# Shaping a nanobody against an ISAzo13 family transposase

The surface we are looking at is a patch of helices and adjoining loops, where nonpolar side chains lie among charged ones. It belongs to an ISAzo13 family transposase from Actinomycetes, and the binder covering it is a nanobody.

Here is the target: MAIGADVESSLRAKFEAVLPHLDERSARLVLAGEARALGHGGIAAVARASGASRSRVQQGVAELDSGEKPLGRVRRTGGGRKPGR

Here is the starting nanobody, our first lead: QVQLQESGGGLVQAGDSLRLSCTTSGSTSSIRAMGWFRQAPGEEREFGASISVSGVTIYADSVKGRFTISRDNAKNTVYLQMNSLKAEDTAVYYCAAKTALYGRRARNYDYWGQGTQVTVSS

Folding the sequences together gives this model.
């Protein structure tokens, strides 16, 4: 069963209010989180609602899957890093 | 595709006001936001202001309080009202449009106008 028009409309309203305030990385994570939560068809629905390409949304989902640790690789000197750089 | 055409640039004195206009035409249904960037000689394009399809406005700190972005959907036109102009506002001003709601870097914008010169003399 595909994502319904009511769900997509709710996503669009949320995205129109929030996304203009976000930089590209933060937006990508928000879009990916929404797409993951919707499950099947979520990437397509999030892309339509946000105006982001499907591949951009897919990239964000892949980043969530692979980026469970803040740095993703062996840390450089001193330890962990903040995400906001 | 989408065509953007700026107008309203010119030479003014510091303290003056100027209004830029940007008219859109073509296949505009995918546009989610319009914005203004500016580029001084030898500098990178700098974000100035944007307005989304839902009316959310974003301003760079350097222009906040002095510039106002607005739109007239009936005329397919976005305006930049520039008040209290300073010599540092001298630049080529570009209208731009994007199909995503997020991001305020030049690379986030898909369509660009030709630019209009604004020169502020002291």
């Amino acid at each position: 069963m595909a994502i319904g028009a009511d769900v997509e409309s709710s996503l669009r309203a949320k995205f129109e209010a929030v996304l203009p305030h976000l930089d590209e990385r933060s937006a990508r994570l928000v879009l990916a989180g929404e797409a993951r939560a919707l499950g099947h068809g979520g990437i397509a629905a999030v892309a339509r609602a946000s105006g982001a390409s499907r591949s951009r949304v897919q990239q964000g989902v892949a980043e969530l899957d692979s980026g469970e640790k803040p740095l993703g690789r062996v840390r450089r000197t001193g330890g962990g890093r903040k995400p906001g750089r | 595709q989408v065509q953007l055409q700026e107008s309203g640039g010119g030479l003014v004195q510091a303290g003056d006001s100027l209004r830029l206009s940007c008219t859109t035409s073509g296949s505009t249904s995918s546009i989610r936001a319009m914005g203004w960037f500016r580029q001084a000689p030898g500098e990178e394009r700098e974000f100035g202001a944007s307005i989304s399809v839902s009316g959310v406005t974003i301003y760079a700190d350097s222009v906040k309080g002095r510039f106002t972005i607005s739109r007239d959907n009936a005329k397919n036109t976005v305006y930049l009202q520039m008040n209290s102009l300073k010599a540092e506002d001298t630049a080529v001003y570009y209208c731009a449009a994007k199909t995503a709601l997020y991001g305020r870097r030049a690379r986030n914008y898909d369509y660009w106008g030709q630019g209009t010169q604004v020169t502020v003399s002291s």

Every structure and every shift in binding that follows comes from computation, not measurement. Residues are numbered sequentially along each chain, without an antibody scheme, and substitutions are always in the binder.

## 1. V56→S + I58→A

We begin in CDR2, where V56 and I58 rest on the target's P20, and I58 also reaches its H21. The variant is expected to be a weaker binder. It has no reliable placement on the target, perhaps because the smaller side chains withdraw nonpolar cover from the proline.

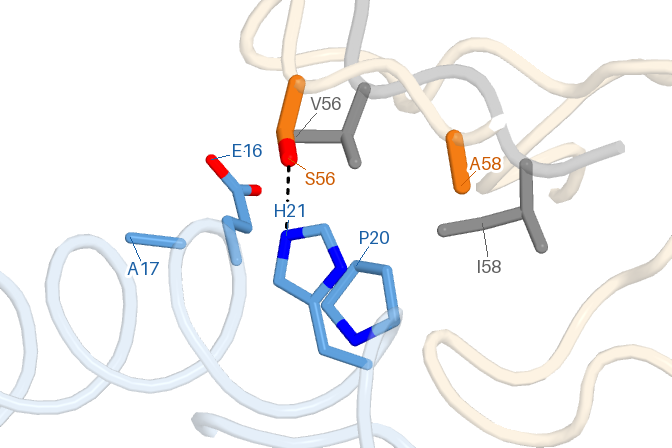
V56→S + I58→A near target E16, A17, P20 and H21, with old side chains gray, new ones orange and target residues blue. These views use one predicted model apiece and draw its polar contacts as dashes; the text counts only contacts that most of the models share.

## 2. R104→N

In CDR3, R104 makes no lasting contact with the target. With asparagine, predicted affinity is essentially unchanged, so we keep the starting design. N104 only grazes target P20, apparently too lightly to matter.

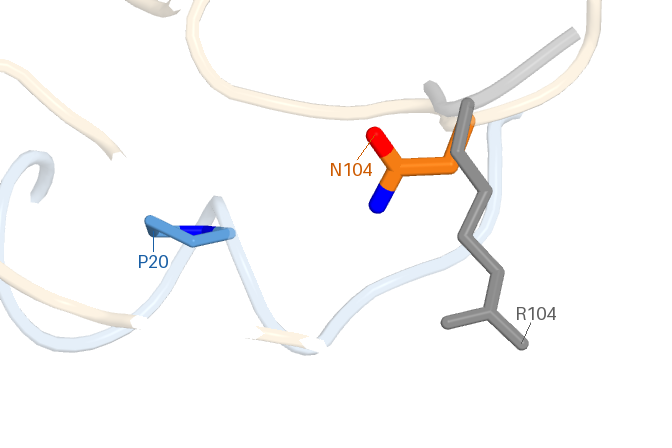
R104→N beside target P20.

## 3. Y102→H

Y102, also in CDR3, lies against target L19, E24, A27 and A52. The calculation favors histidine, and this variant becomes the current lead. The smaller ring keeps only E24 and A27, and binder N108 loses its hydrogen bond to E24. In CDR2, however, S52 and S54 gain hydrogen bonds to target E16, so the benefit may come from a reseating of the binder.

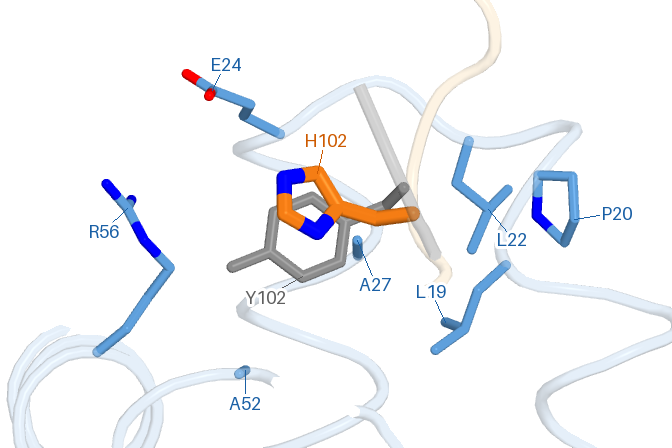
Y102→H among target L19, P20, L22, E24, A27, A52 and R56.

## 4. R32→S + L101→T

R32 in CDR1 hydrogen-bonds to the backbone of target R48, while sitting near the like charge of target R12. L101 in CDR3 nestles against target F15, E16, L19 and S50, with a backbone bond to S50. Predicted affinity is far lower, and no convincing complex emerges. Threonine is probably too short and polar for the leucine's site, though either substitution could be responsible.

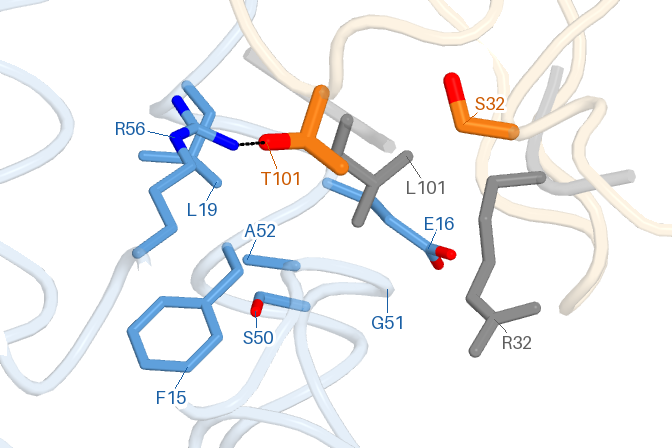
R32→S + L101→T with target F15, E16, L19, S50, G51, A52 and R56.

## 5. I58→V + A100→N

I58 covers target P20 and H21, while A100 in CDR3 meets target G51. This pair is inferior by the score, and its position on the target is uncertain. Valine may give too little cover, or asparagine may fit poorly against the glycine's loop.

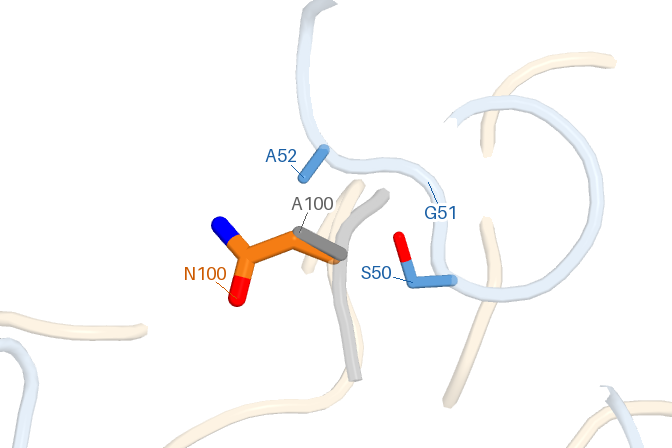
A100→N near target S50, G51 and A52.

## 6. A100→F + R107→S

A100 sits against target G51, and R107, further along CDR3, has no stable partner in the current lead. Together the substitutions are expected to hurt. No clear binding mode appears; the phenyl ring may crowd the target loop, but we cannot separate that from losing the arginine.

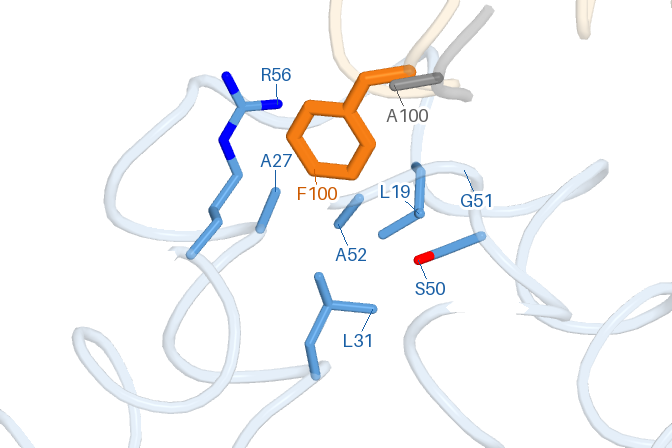
A100→F with target L19, A27, L31, S50, G51, A52 and R56.

## 7. R32→Y + H102→F

R32 bonds to the backbone of target R48, and H102 leans on target E24 and A27. The calculation strongly disfavors this variant and cannot place it with confidence. Phenylalanine may suit the acidic E24 less than a polar ring does, although the tyrosine could also be the cause.

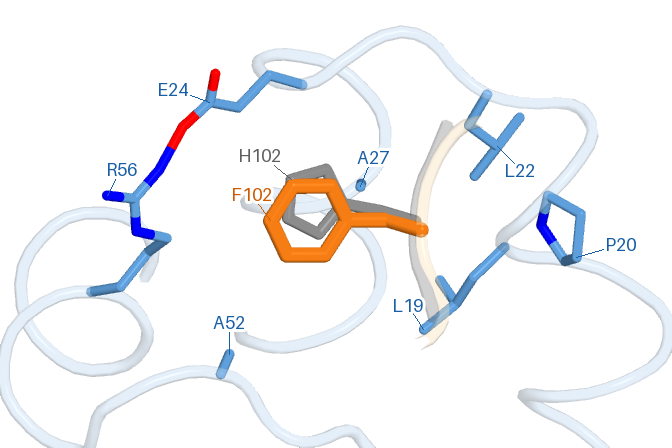
H102→F among target L19, P20, L22, E24, A27, A52 and R56.

## 8. V56→Y

In the current lead, the binder's V56 touches target E16. Tyrosine lowers predicted affinity. Its ring extends to target A17 as well, but binder A100 leaves target G51, so a local gain may carry a distant cost.

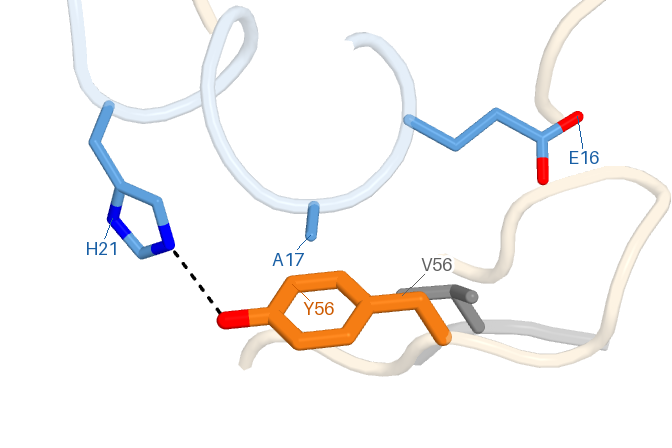
V56→Y near target E16, A17 and H21.

## 9. R104→N

With H102 in place, R104 just brushes target P20. The variant is expected to be a stronger binder and becomes the current lead. N104 settles onto P20 and forms a backbone-to-backbone hydrogen bond with it, which seems to outweigh lost contacts from I58 to target H21 and from A100 to target G51. Notice that the same substitution was neutral alongside Y102.

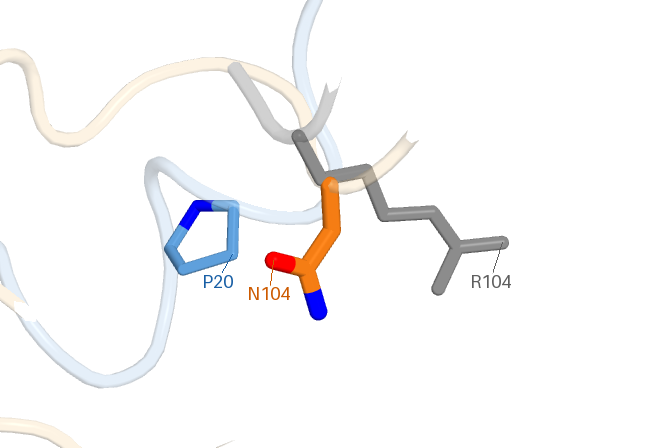
R104→N beside target P20.

## 10. V56→R + H102→F

V56 contacts target E16, and H102 contacts target E24 and A27. This variant is far inferior by the score. Both positions keep their partners, while the arginine adds target A17 and the phenylalanine adds the target's own R56. Those contacts do not explain the drop, though both variants carrying F102 have fared badly.

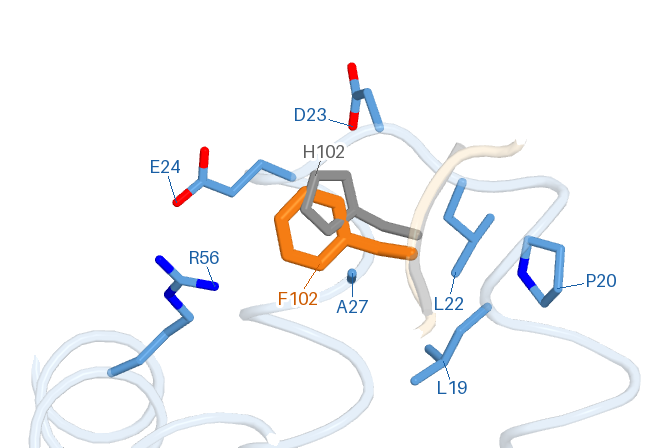
H102→F with target L19, P20, L22, D23, E24, A27 and R56.

## 11. I58→V

I58 now rests on target P20 alone. Trimming it by one carbon is expected to hurt. Valine still reaches the proline, and some contacts appear elsewhere, but binder S52 loses its hydrogen bond to target E16, and binder G103 its backbone bond to target L19. Isoleucine may hold the spacing those bonds need.

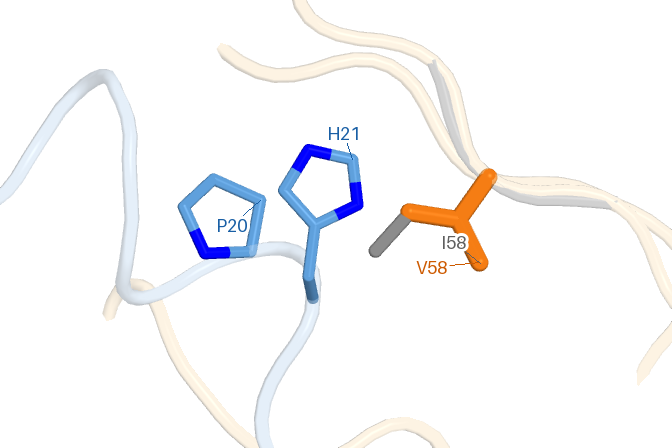
I58→V at target P20 and H21, with the old binder laid onto the new pose.

## 12. I58→T + N104→F

Both original residues touch target P20, and N104 also bonds to its backbone. Predicted affinity falls steeply, leaving no dependable arrangement of the complex. A polar threonine, a bulky phenylalanine, or both may disturb the fit around the proline.

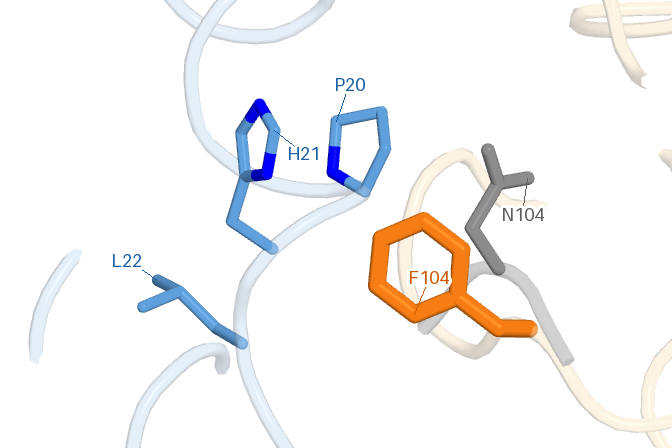
N104→F near target P20, H21 and L22.

## 13. G103→F

G103 in CDR3 hydrogen-bonds through its backbone to the backbones of target L19 and L22. The variant is expected to be a much weaker binder. Its placement is unresolved, probably because such a close approach needs glycine's small size or flexibility.

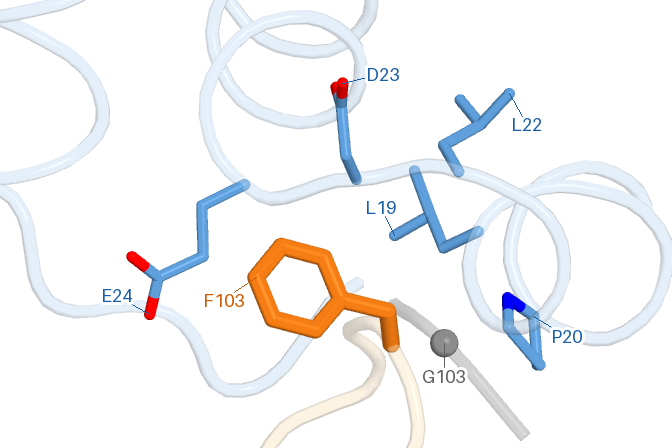
G103→F among target L19, P20, L22, D23 and E24.

## 14. V56→Y

V56 still lies against target E16, now in a binder carrying N104. The calculation disfavors tyrosine here. The ring trades E16 for target A17, apparently a poor exchange.

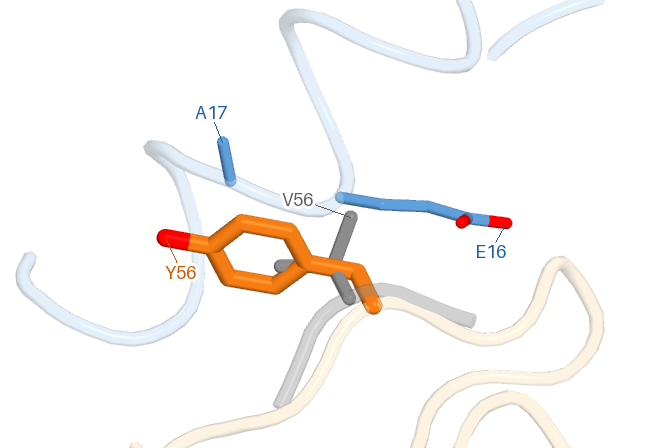
V56→Y beside target E16 and A17.

## 15. T99→R

T99 in CDR3 has no persistent contact with the target. With arginine, predicted affinity is lower. It merely skims target S50 and G51, while CDR2 gains contact with target P20 and H21 but loses serine hydrogen bonds to E16. Those bonds seem to be worth more.

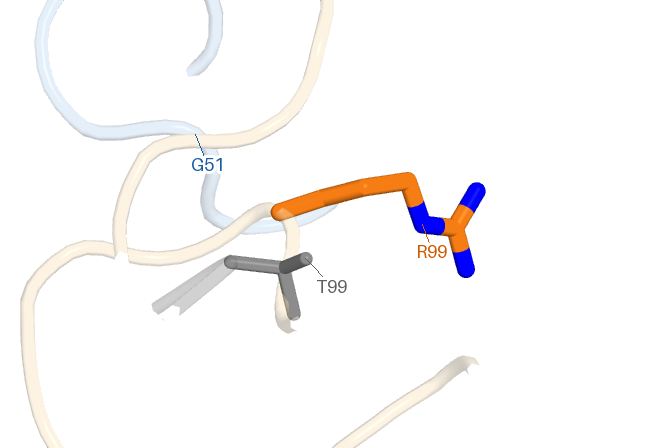
T99→R near target G51.

## 16. R32→L + V56→Y

In the current lead, R32 lies on target G51 and V56 on target E16. The pair is superior by the score, and we carry both forward. L32 lightly touches target R12, A49, S50 and G51, Y56 spans E16 and A17, and binder A100 regains G51. Since tyrosine alone was disfavored on this same lead, leucine makes the difference, though we never see it without tyrosine. Removing a positive charge near R12 while keeping nonpolar bulk may let the binder settle.

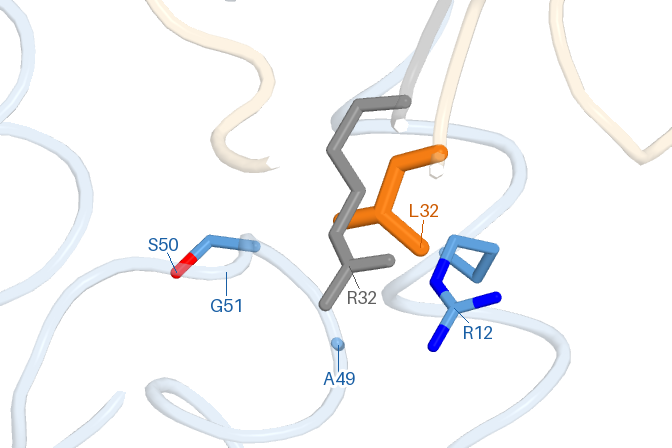
R32→L with target R12, A49, S50 and G51.

## 17. L32→D

L32 has only glancing contact with target R12, A49, S50 and G51. Aspartate is expected to hurt greatly, and it yields no trustworthy complex. Any attraction to R12 is probably outweighed by the cost of stripping water from a short, charged side chain.

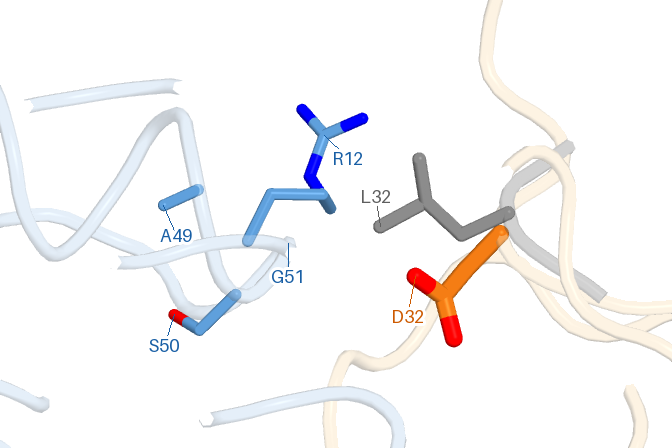
L32→D near target R12, A49, S50 and G51, with the variant laid onto the earlier design's pose.

## What this target wants

The best design is variant 16, carrying R32→L + V56→Y + Y102→H + R104→N. Its interface is confidently modelled, and its predicted affinity is far higher than at the start.

Here is its sequence: QVQLQESGGGLVQAGDSLRLSCTTSGSTSSILAMGWFRQAPGEEREFGASISVSGYTIYADSVKGRFTISRDNAKNTVYLQMNSLKAEDTAVYYCAAKTALHGNRARNYDYWGQGTQVTVSS

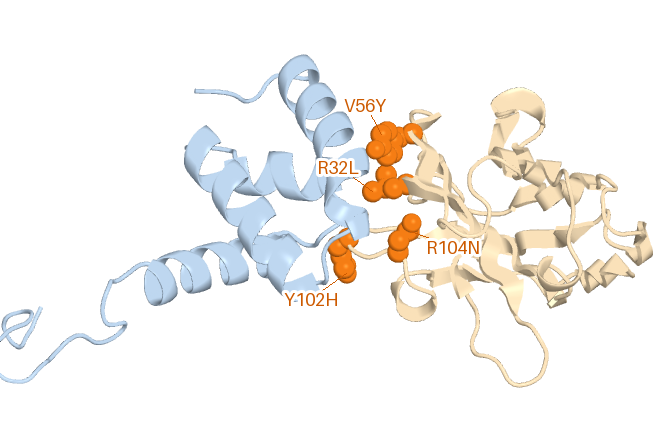
The whole final complex, with the target pale blue, the binder pale orange and side chains that differ from the start as orange spheres.

The predictions favor a CDR3 that lies close against the target. That means a small A100 at target G51, a nonpolar L101 against target F15 and L19, and a compact, polar H102 beside target E24 and A27. G103 and N104 then bond to the target's backbone at L19, P20 and L22. The case for A100 and L101 is less certain, since they change only in pairs with other positions.

In CDR2, the calculation prefers S52 and S54 bonding to target E16, and isoleucine at 58 over target P20. Y56 is favored only alongside the neutral L32 in CDR1. The predictions argue against bulk at 103, an acid at 32, a shorter side chain at 58, arginine at 99 and probably phenylalanine at 102. They also disfavor new contacts that come at the expense of the hydrogen bonds to E16.